# Fitting a nanobody to the sheet of CyaY

A protein surface built largely from beta strands poses an awkward chemical problem. A binder has to fit over small and large side chains alike, and each polar group it covers loses water and needs a new partner. The site here, on the iron-sulfur cluster assembly protein CyaY from Thiomonas, mixed nonpolar, polar and acidic residues along its strands, with arginines in the adjoining loops.

The target sequence was: MSDTLDDTRYLQIAEQAMAAIEAAADAADLDSKRDGSVLRLELDSGDQVIINLQQPTHQVWLASRAGAHHFVWSGSHWCDTRTGETLGAALHRVMQTLDAPSLDLPTL

The starting nanobody, a VHH, was: QLQLVESGGGLVQAGGSLRLSCTASGSAQMMGWFRQGPGKEREFVAYIVVYVGATYYADSVKGRFTISRDNAKNTLYLQMNSLKSEDTAVYYCAAISWDGNEFDVWGKGTRVTVSS

Backbone model:
Amino acid sequence: MSDTLDDTRYLQIAEQAMAAIEAAADAADLDSKRDGSVLRLELDSGDQVIINLQQPTHQVWLASRAGAHHFVWSGSHWCDTRTGETLGAALHRVMQTLDAPSLDLPTL
Amino acid sequence: QLQLVESGGGLVQAGGSLRLSCTASGSAQMMGWFRQGPGKEREFVAYIVVYVGATYYADSVKGRFTISRDNAKNTLYLQMNSLKSEDTAVYYCAAISWDGNEFDVWGKGTRVTVSS
């Protein structure tokens, strides 16, 4: 099912996820910086949480000191290609692991 | 199998510098350096997210150590400046492979001794 997205639809859905994460980071008073396909969250500890668009595979990638994960669009959520965990749940778990503020991501 | 080989360790006086190298045999998403001092737990030093170049440093080394990577050589570096006796440790290169989720590929380590 993920192979039915075209590039335009992928970017629309992926940009919605990036915007939601950026808005949640702002609401949690975290520094964030968007540079092209990469969104960087800088935590108070100095850790970074990196969210990156990977257009050739229609994926969203998440990286931090806690690990690295790849997500595909399921039709309703971004889901980890290995575990099925949603992007929102993964970010919640990563922020907890890094002792950082929760992100309000109701749609992810 | 991804393999990591460190080099560049040695004896150096406090205030000196060393550059560690780690050559990888294959693809990695993230690479980093960890260290284990005498009688201590292994601790994080620095990492790089390979495909975007983002870096992070432990507070104890920030401003003194620089992590970098040569993509053509598939080699990770750690430039260590202003070395202190507290930096004495075995330094380990570690990686998250392309299909992995955590730092689970490790080198055998290279020893750094900082004399006062």

Residues are numbered sequentially along each chain, without an antibody numbering scheme. All structures and binding effects described here were computed, not measured at the bench. Each variant carried one mutation and was compared with the parent, meaning the best design up to that point.

## Over the strands

We begin with I96L, in the binder's CDR3, where predicted binding was weaker. Ile96 had rested against the target's Gly67 and Ala68, whereas the leucine variant could not be placed reliably. Such small target residues leave the backbone exposed, and isoleucine's branching may have fitted that surface better.

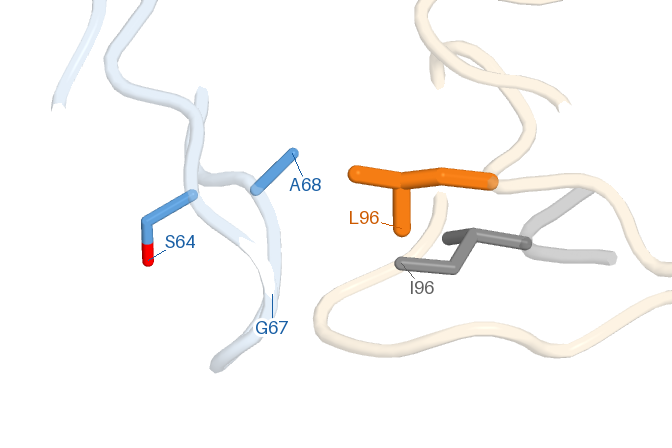
The I96L site, with the old side chain in gray, the new one in orange, and target residues Ser64, Gly67 and Ala68 in blue. Here and below, any dashes link polar atoms that lie close in one sampled model; the discussion ignores those that don't recur across predictions.

V52L, in CDR2, was also predicted to weaken binding. Val52 had only grazed the target's Val38 and Asn52, and with leucine no trustworthy arrangement emerged. A light contact need not mean spare room, although these contacts did not reveal the cause.

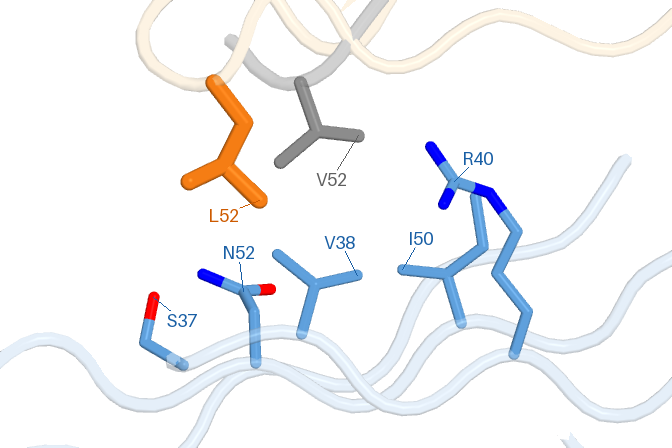
V52L beside target residues Val38, Ile50 and Asn52.

With Y47E, at the start of CDR2, predicted binding was weaker. Tyr47 had hydrogen-bonded to the backbone of the target's Gln48 and lain against its Arg65. Glutamate might seem a natural partner for arginine, but the variant's placement was uncertain. Its charge probably could not replace a broad ring and a hydrogen-bond donor.

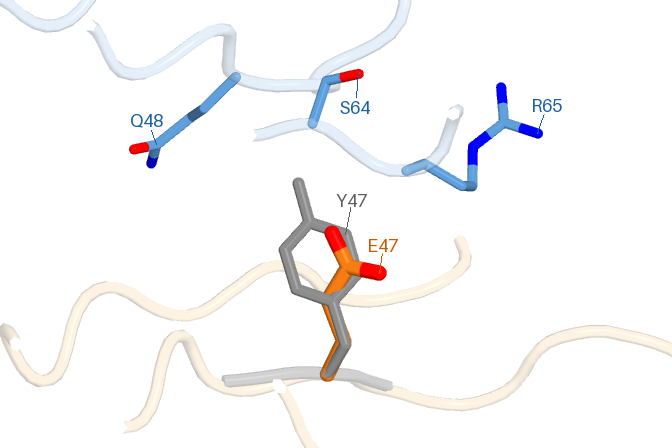
Y47E laid onto the parent's pose, with target residues Gln48, Ser64 and Arg65.

The nearby mutation V49L was predicted to weaken binding. Val49 had sat against the target's Ala63, and leucine left the complex poorly defined, perhaps because the longer side chain crowded a close fit. The starting design remained the parent.

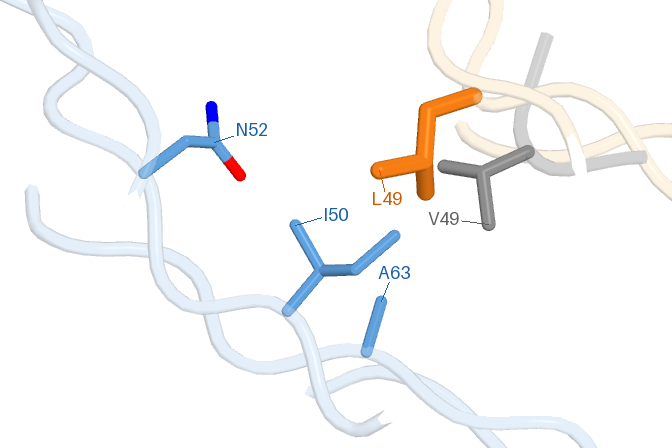
V49L with target residues Ile50, Asn52 and Ala63.

## CDR3 and the arginine loops

Next came F103W, and predicted binding was much stronger. Phe103 had scarcely reached the target's Arg65, while Trp103 formed a hydrogen bond to that residue's backbone. Tryptophan keeps an aromatic surface and adds a ring NH, a plausible source of the gain. Elsewhere, the binder's Gln29 settled against target Ala68, and its Asn101 gained a hydrogen bond to target Asp80. This variant became the parent.

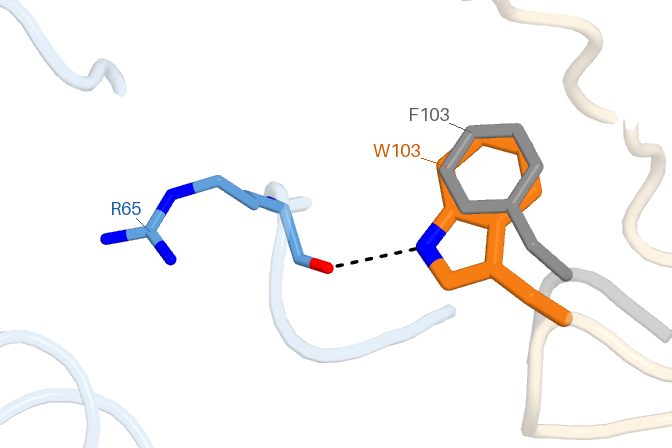
F103W next to the target's Arg65.

D99Q left predicted binding about the same and was not kept. Both residues hydrogen-bonded to the target's Arg82 through their own backbone, which may explain why removing the negative charge mattered so little. The binder's Gln29 lost its packing against target Ala68 without evident cost.

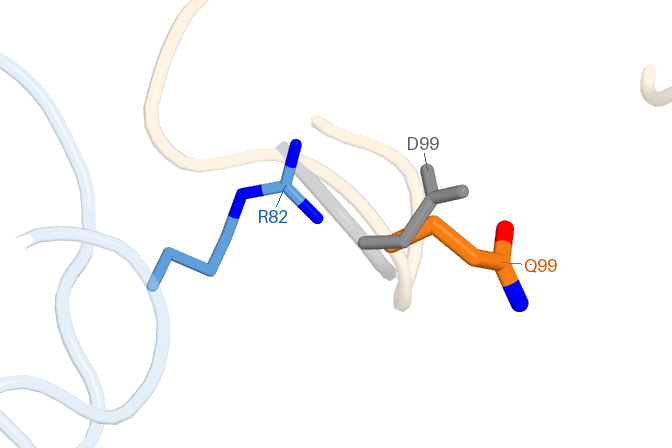
D99Q and the target's Arg82.

One residue along, G100S was predicted to strengthen binding. Serine, like glycine, only brushed the target's Ala68 and Arg82, but the neighbouring binder residue Asn101 now packed against Ala68. Serine allows fewer backbone shapes than glycine, so it may have steadied the loop. Ser100 was carried forward alongside Trp103.

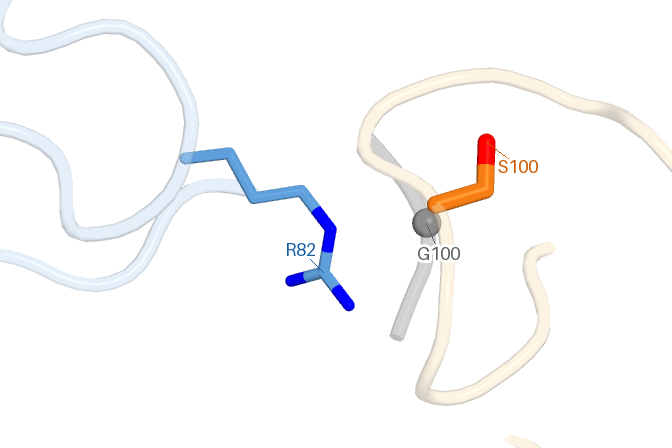
G100S near the target's Arg82.

## Around the target's Trp61, Gln48 and Ala68

Back in CDR2, Y51F made predicted binding much weaker. Tyr51 had leaned on the target's Trp61, and phenylalanine did so too. The only chemical difference was the hydroxyl, which suggests that it mattered in this partly polar neighbourhood, although no hydrogen bond was identified for it.

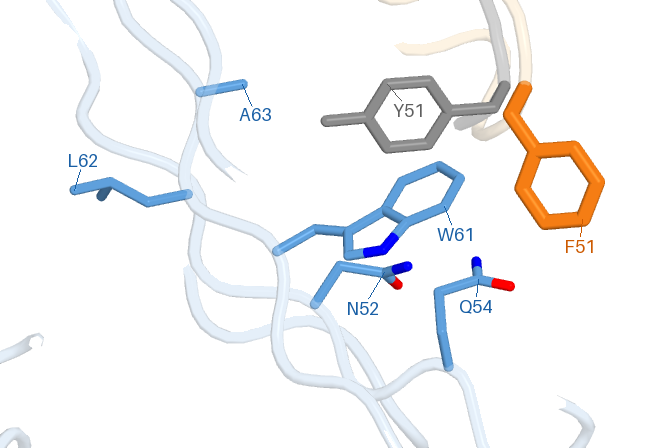
Y51F among target residues Asn52, Gln54 and Trp61.

Y51I, at the same position, was predicted to weaken binding greatly. Isoleucine still touched target Trp61, and the binder's Tyr47 gained packing against target Ser64. Simply reaching the tryptophan with a nonpolar group was apparently insufficient.

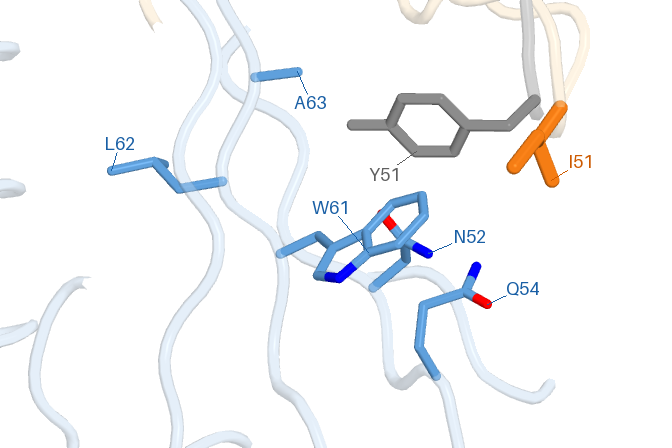
Y51I with target residues Trp61, Leu62 and Ala63.

For Y56H, at the far end of CDR2, predicted binding was essentially unchanged. In this parent Tyr56 only skimmed the target's Gln48. Histidine packed against target Gly46 and Asp47, hydrogen-bonding to Asp47 and to the backbone of Gly46. Those bonds may only have repaid the cost of displacing water, and the parent kept its tyrosine.

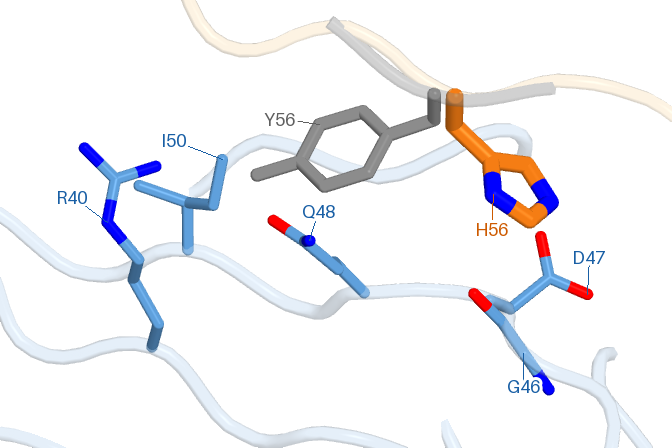
Y56H alongside target residues Gly46, Asp47 and Gln48.

In CDR3, N101Y gave far weaker predicted binding. Asn101 had made a backbone-to-backbone hydrogen bond with the target's Ala68, packed against Ala68 and His69, and hydrogen-bonded to His69 and Asp80. With tyrosine, the model found no dependable binding position. The large ring probably could not fit into this compact polar network.

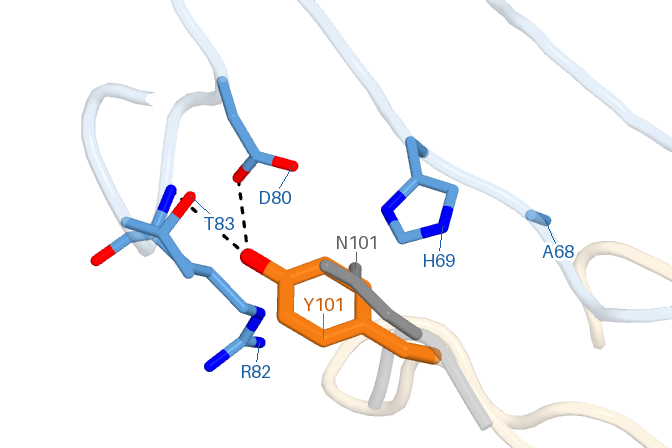
N101Y with target residues Ala68, His69 and Asp80.

Y51M brought us back to CDR2, and predicted binding was much weaker. Methionine preserved the contact with target Trp61, while the binder's Met30 and Tyr47 gained packing against target Ala63 and Ser64, respectively. The contacts therefore did not explain the loss. Taken together, the replacements suggested that position 51 favored a ring bearing a hydroxyl.

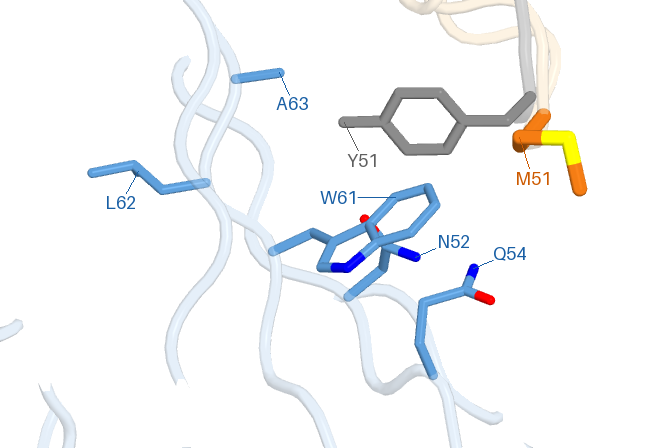
Y51M beside target residues Asn52, Gln54 and Trp61.

The mutation N101D was predicted to weaken binding. Aspartate kept the backbone bond to target Ala68 and the packing against His69, but lost the Ala68 packing and the hydrogen bonds to His69 and Asp80. It formed a salt bridge with target Arg82 while bringing its negative charge close to Asp80. Repulsion and lost contacts seem to have outweighed the new ion pair.

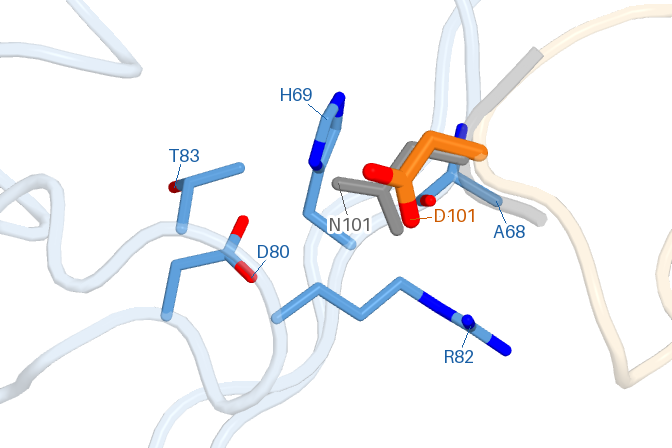
N101D among target residues His69, Asp80 and Arg82.

## Along the margins of the site

A54G, in CDR2, made no appreciable difference to predicted binding. Ala54 had made only glancing contact with the target's Arg40, and glycine had no consistent partner. The methyl group appeared to contribute little in this parent, which was retained.

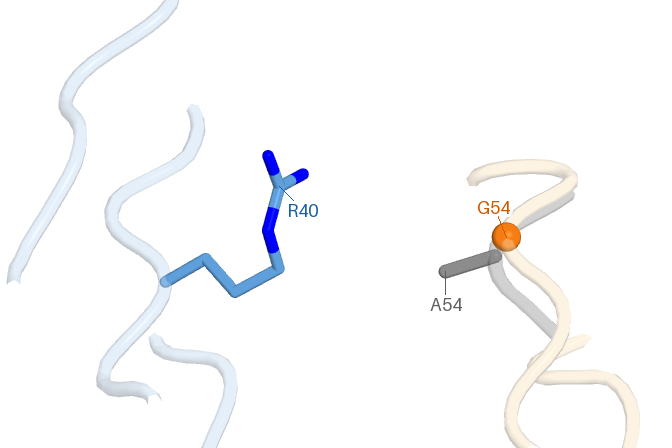
A54G near the target's Arg40.

With S100V, in CDR3, predicted binding was far weaker. Valine touched target Ala68 and Arg82 as lightly as serine had. However, the binder's Trp98 lost its packing against target His70, even as its Tyr47 gained contact with target Ser64. A branched, nonpolar residue may have distorted a loop that accommodated serine well.

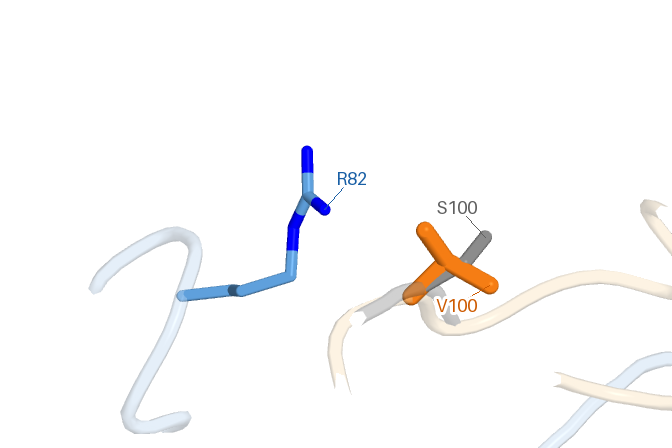
S100V and the target's Arg82.

Y56T, in CDR2, was predicted to strengthen binding. Where tyrosine had hardly met the target's Gln48, threonine hydrogen-bonded to it and packed against Asp47. The adjacent binder residue Thr55 also gained a hydrogen bond from its backbone to Gln48. A short polar side chain may have let the binder's backbone approach, giving a bond that the histidine variant had not gained. Thr56 joined the parent.

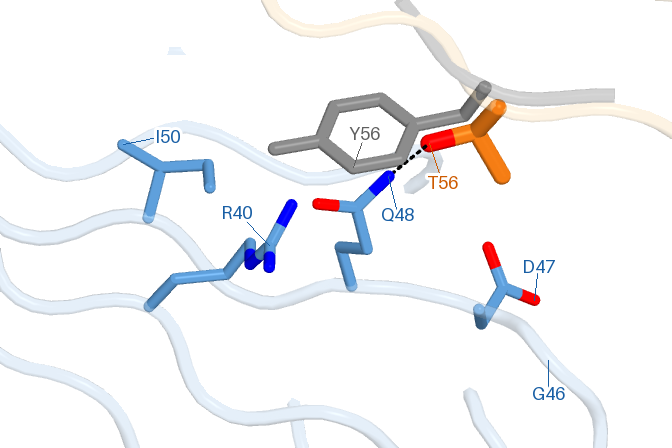
Y56T alongside target residues Gly46, Asp47 and Gln48.

For W103D, in CDR3, predicted binding was much weaker. Trp103 had hydrogen-bonded to the backbone of target Arg65, and the aspartate variant had no convincing placement. Aspartate lacks both the aromatic surface of phenylalanine and the additional donor of tryptophan, and a charge opposite to arginine's apparently did not compensate.

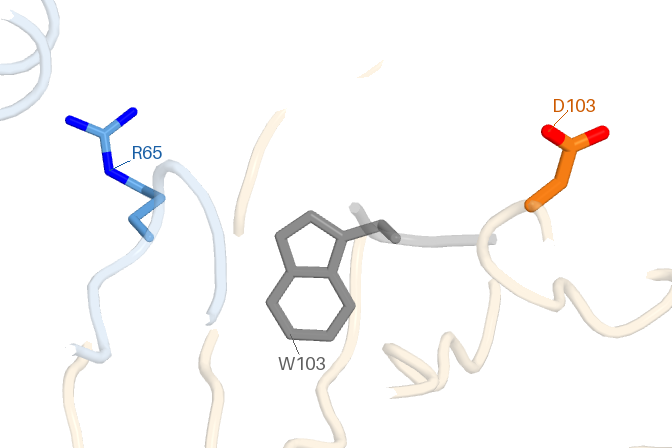
W103D laid onto the parent's pose, with the target's Arg65.

## The whole interface

The best design combined Y56T, G100S and F103W. Its predicted binding was much stronger than that of the starting nanobody, and its interface was modelled with confidence.

Its sequence was: QLQLVESGGGLVQAGGSLRLSCTASGSAQMMGWFRQGPGKEREFVAYIVVYVGATTYADSVKGRFTISRDNAKNTLYLQMNSLKSEDTAVYYCAAISWDSNEWDVWGKGTRVTVSS

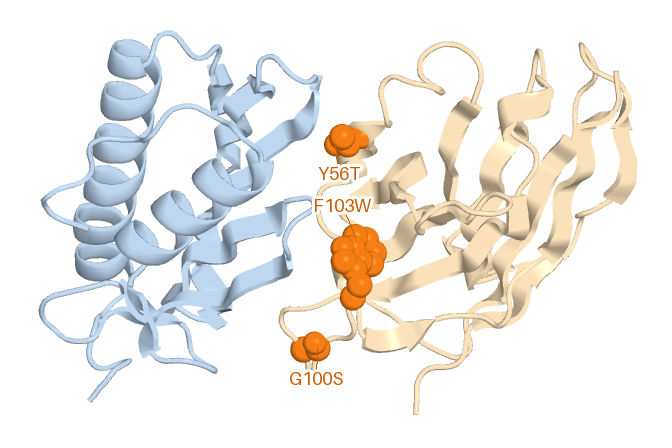
The final complex, with the target in pale blue, the binder in pale orange, and side chains that differ from the start as orange spheres.

So what did this target want from a binder? Over the strands, the predictions favored beta-branched nonpolar residues: the binder's Val49 on Ala63, Val52 on Val38, and Ile96 on Gly67 and Ala68. Against target Trp61 they strongly favored tyrosine at binder position 51. The binder's Trp98 also covered target Trp61 and His70, though it was never varied.

Among the polar contacts, the predictions favored neutral hydrogen-bonding side chains on the binder. Trp103 met the backbone of target Arg65, Asn101 linked target Ala68, His69 and Asp80, and Thr56 met target Asp47 and Gln48. Small, polar serine suited binder position 100, while positions 54 and 99 tolerated the one replacement each received.

The predictions argued against leucine at binder positions 49, 52 and 96, valine at 100, a bulky ring at 101, and nonpolar substitutes for Tyr51. They also disfavored acidic residues at 47, 101 and 103, however inviting the target's nearby arginines looked.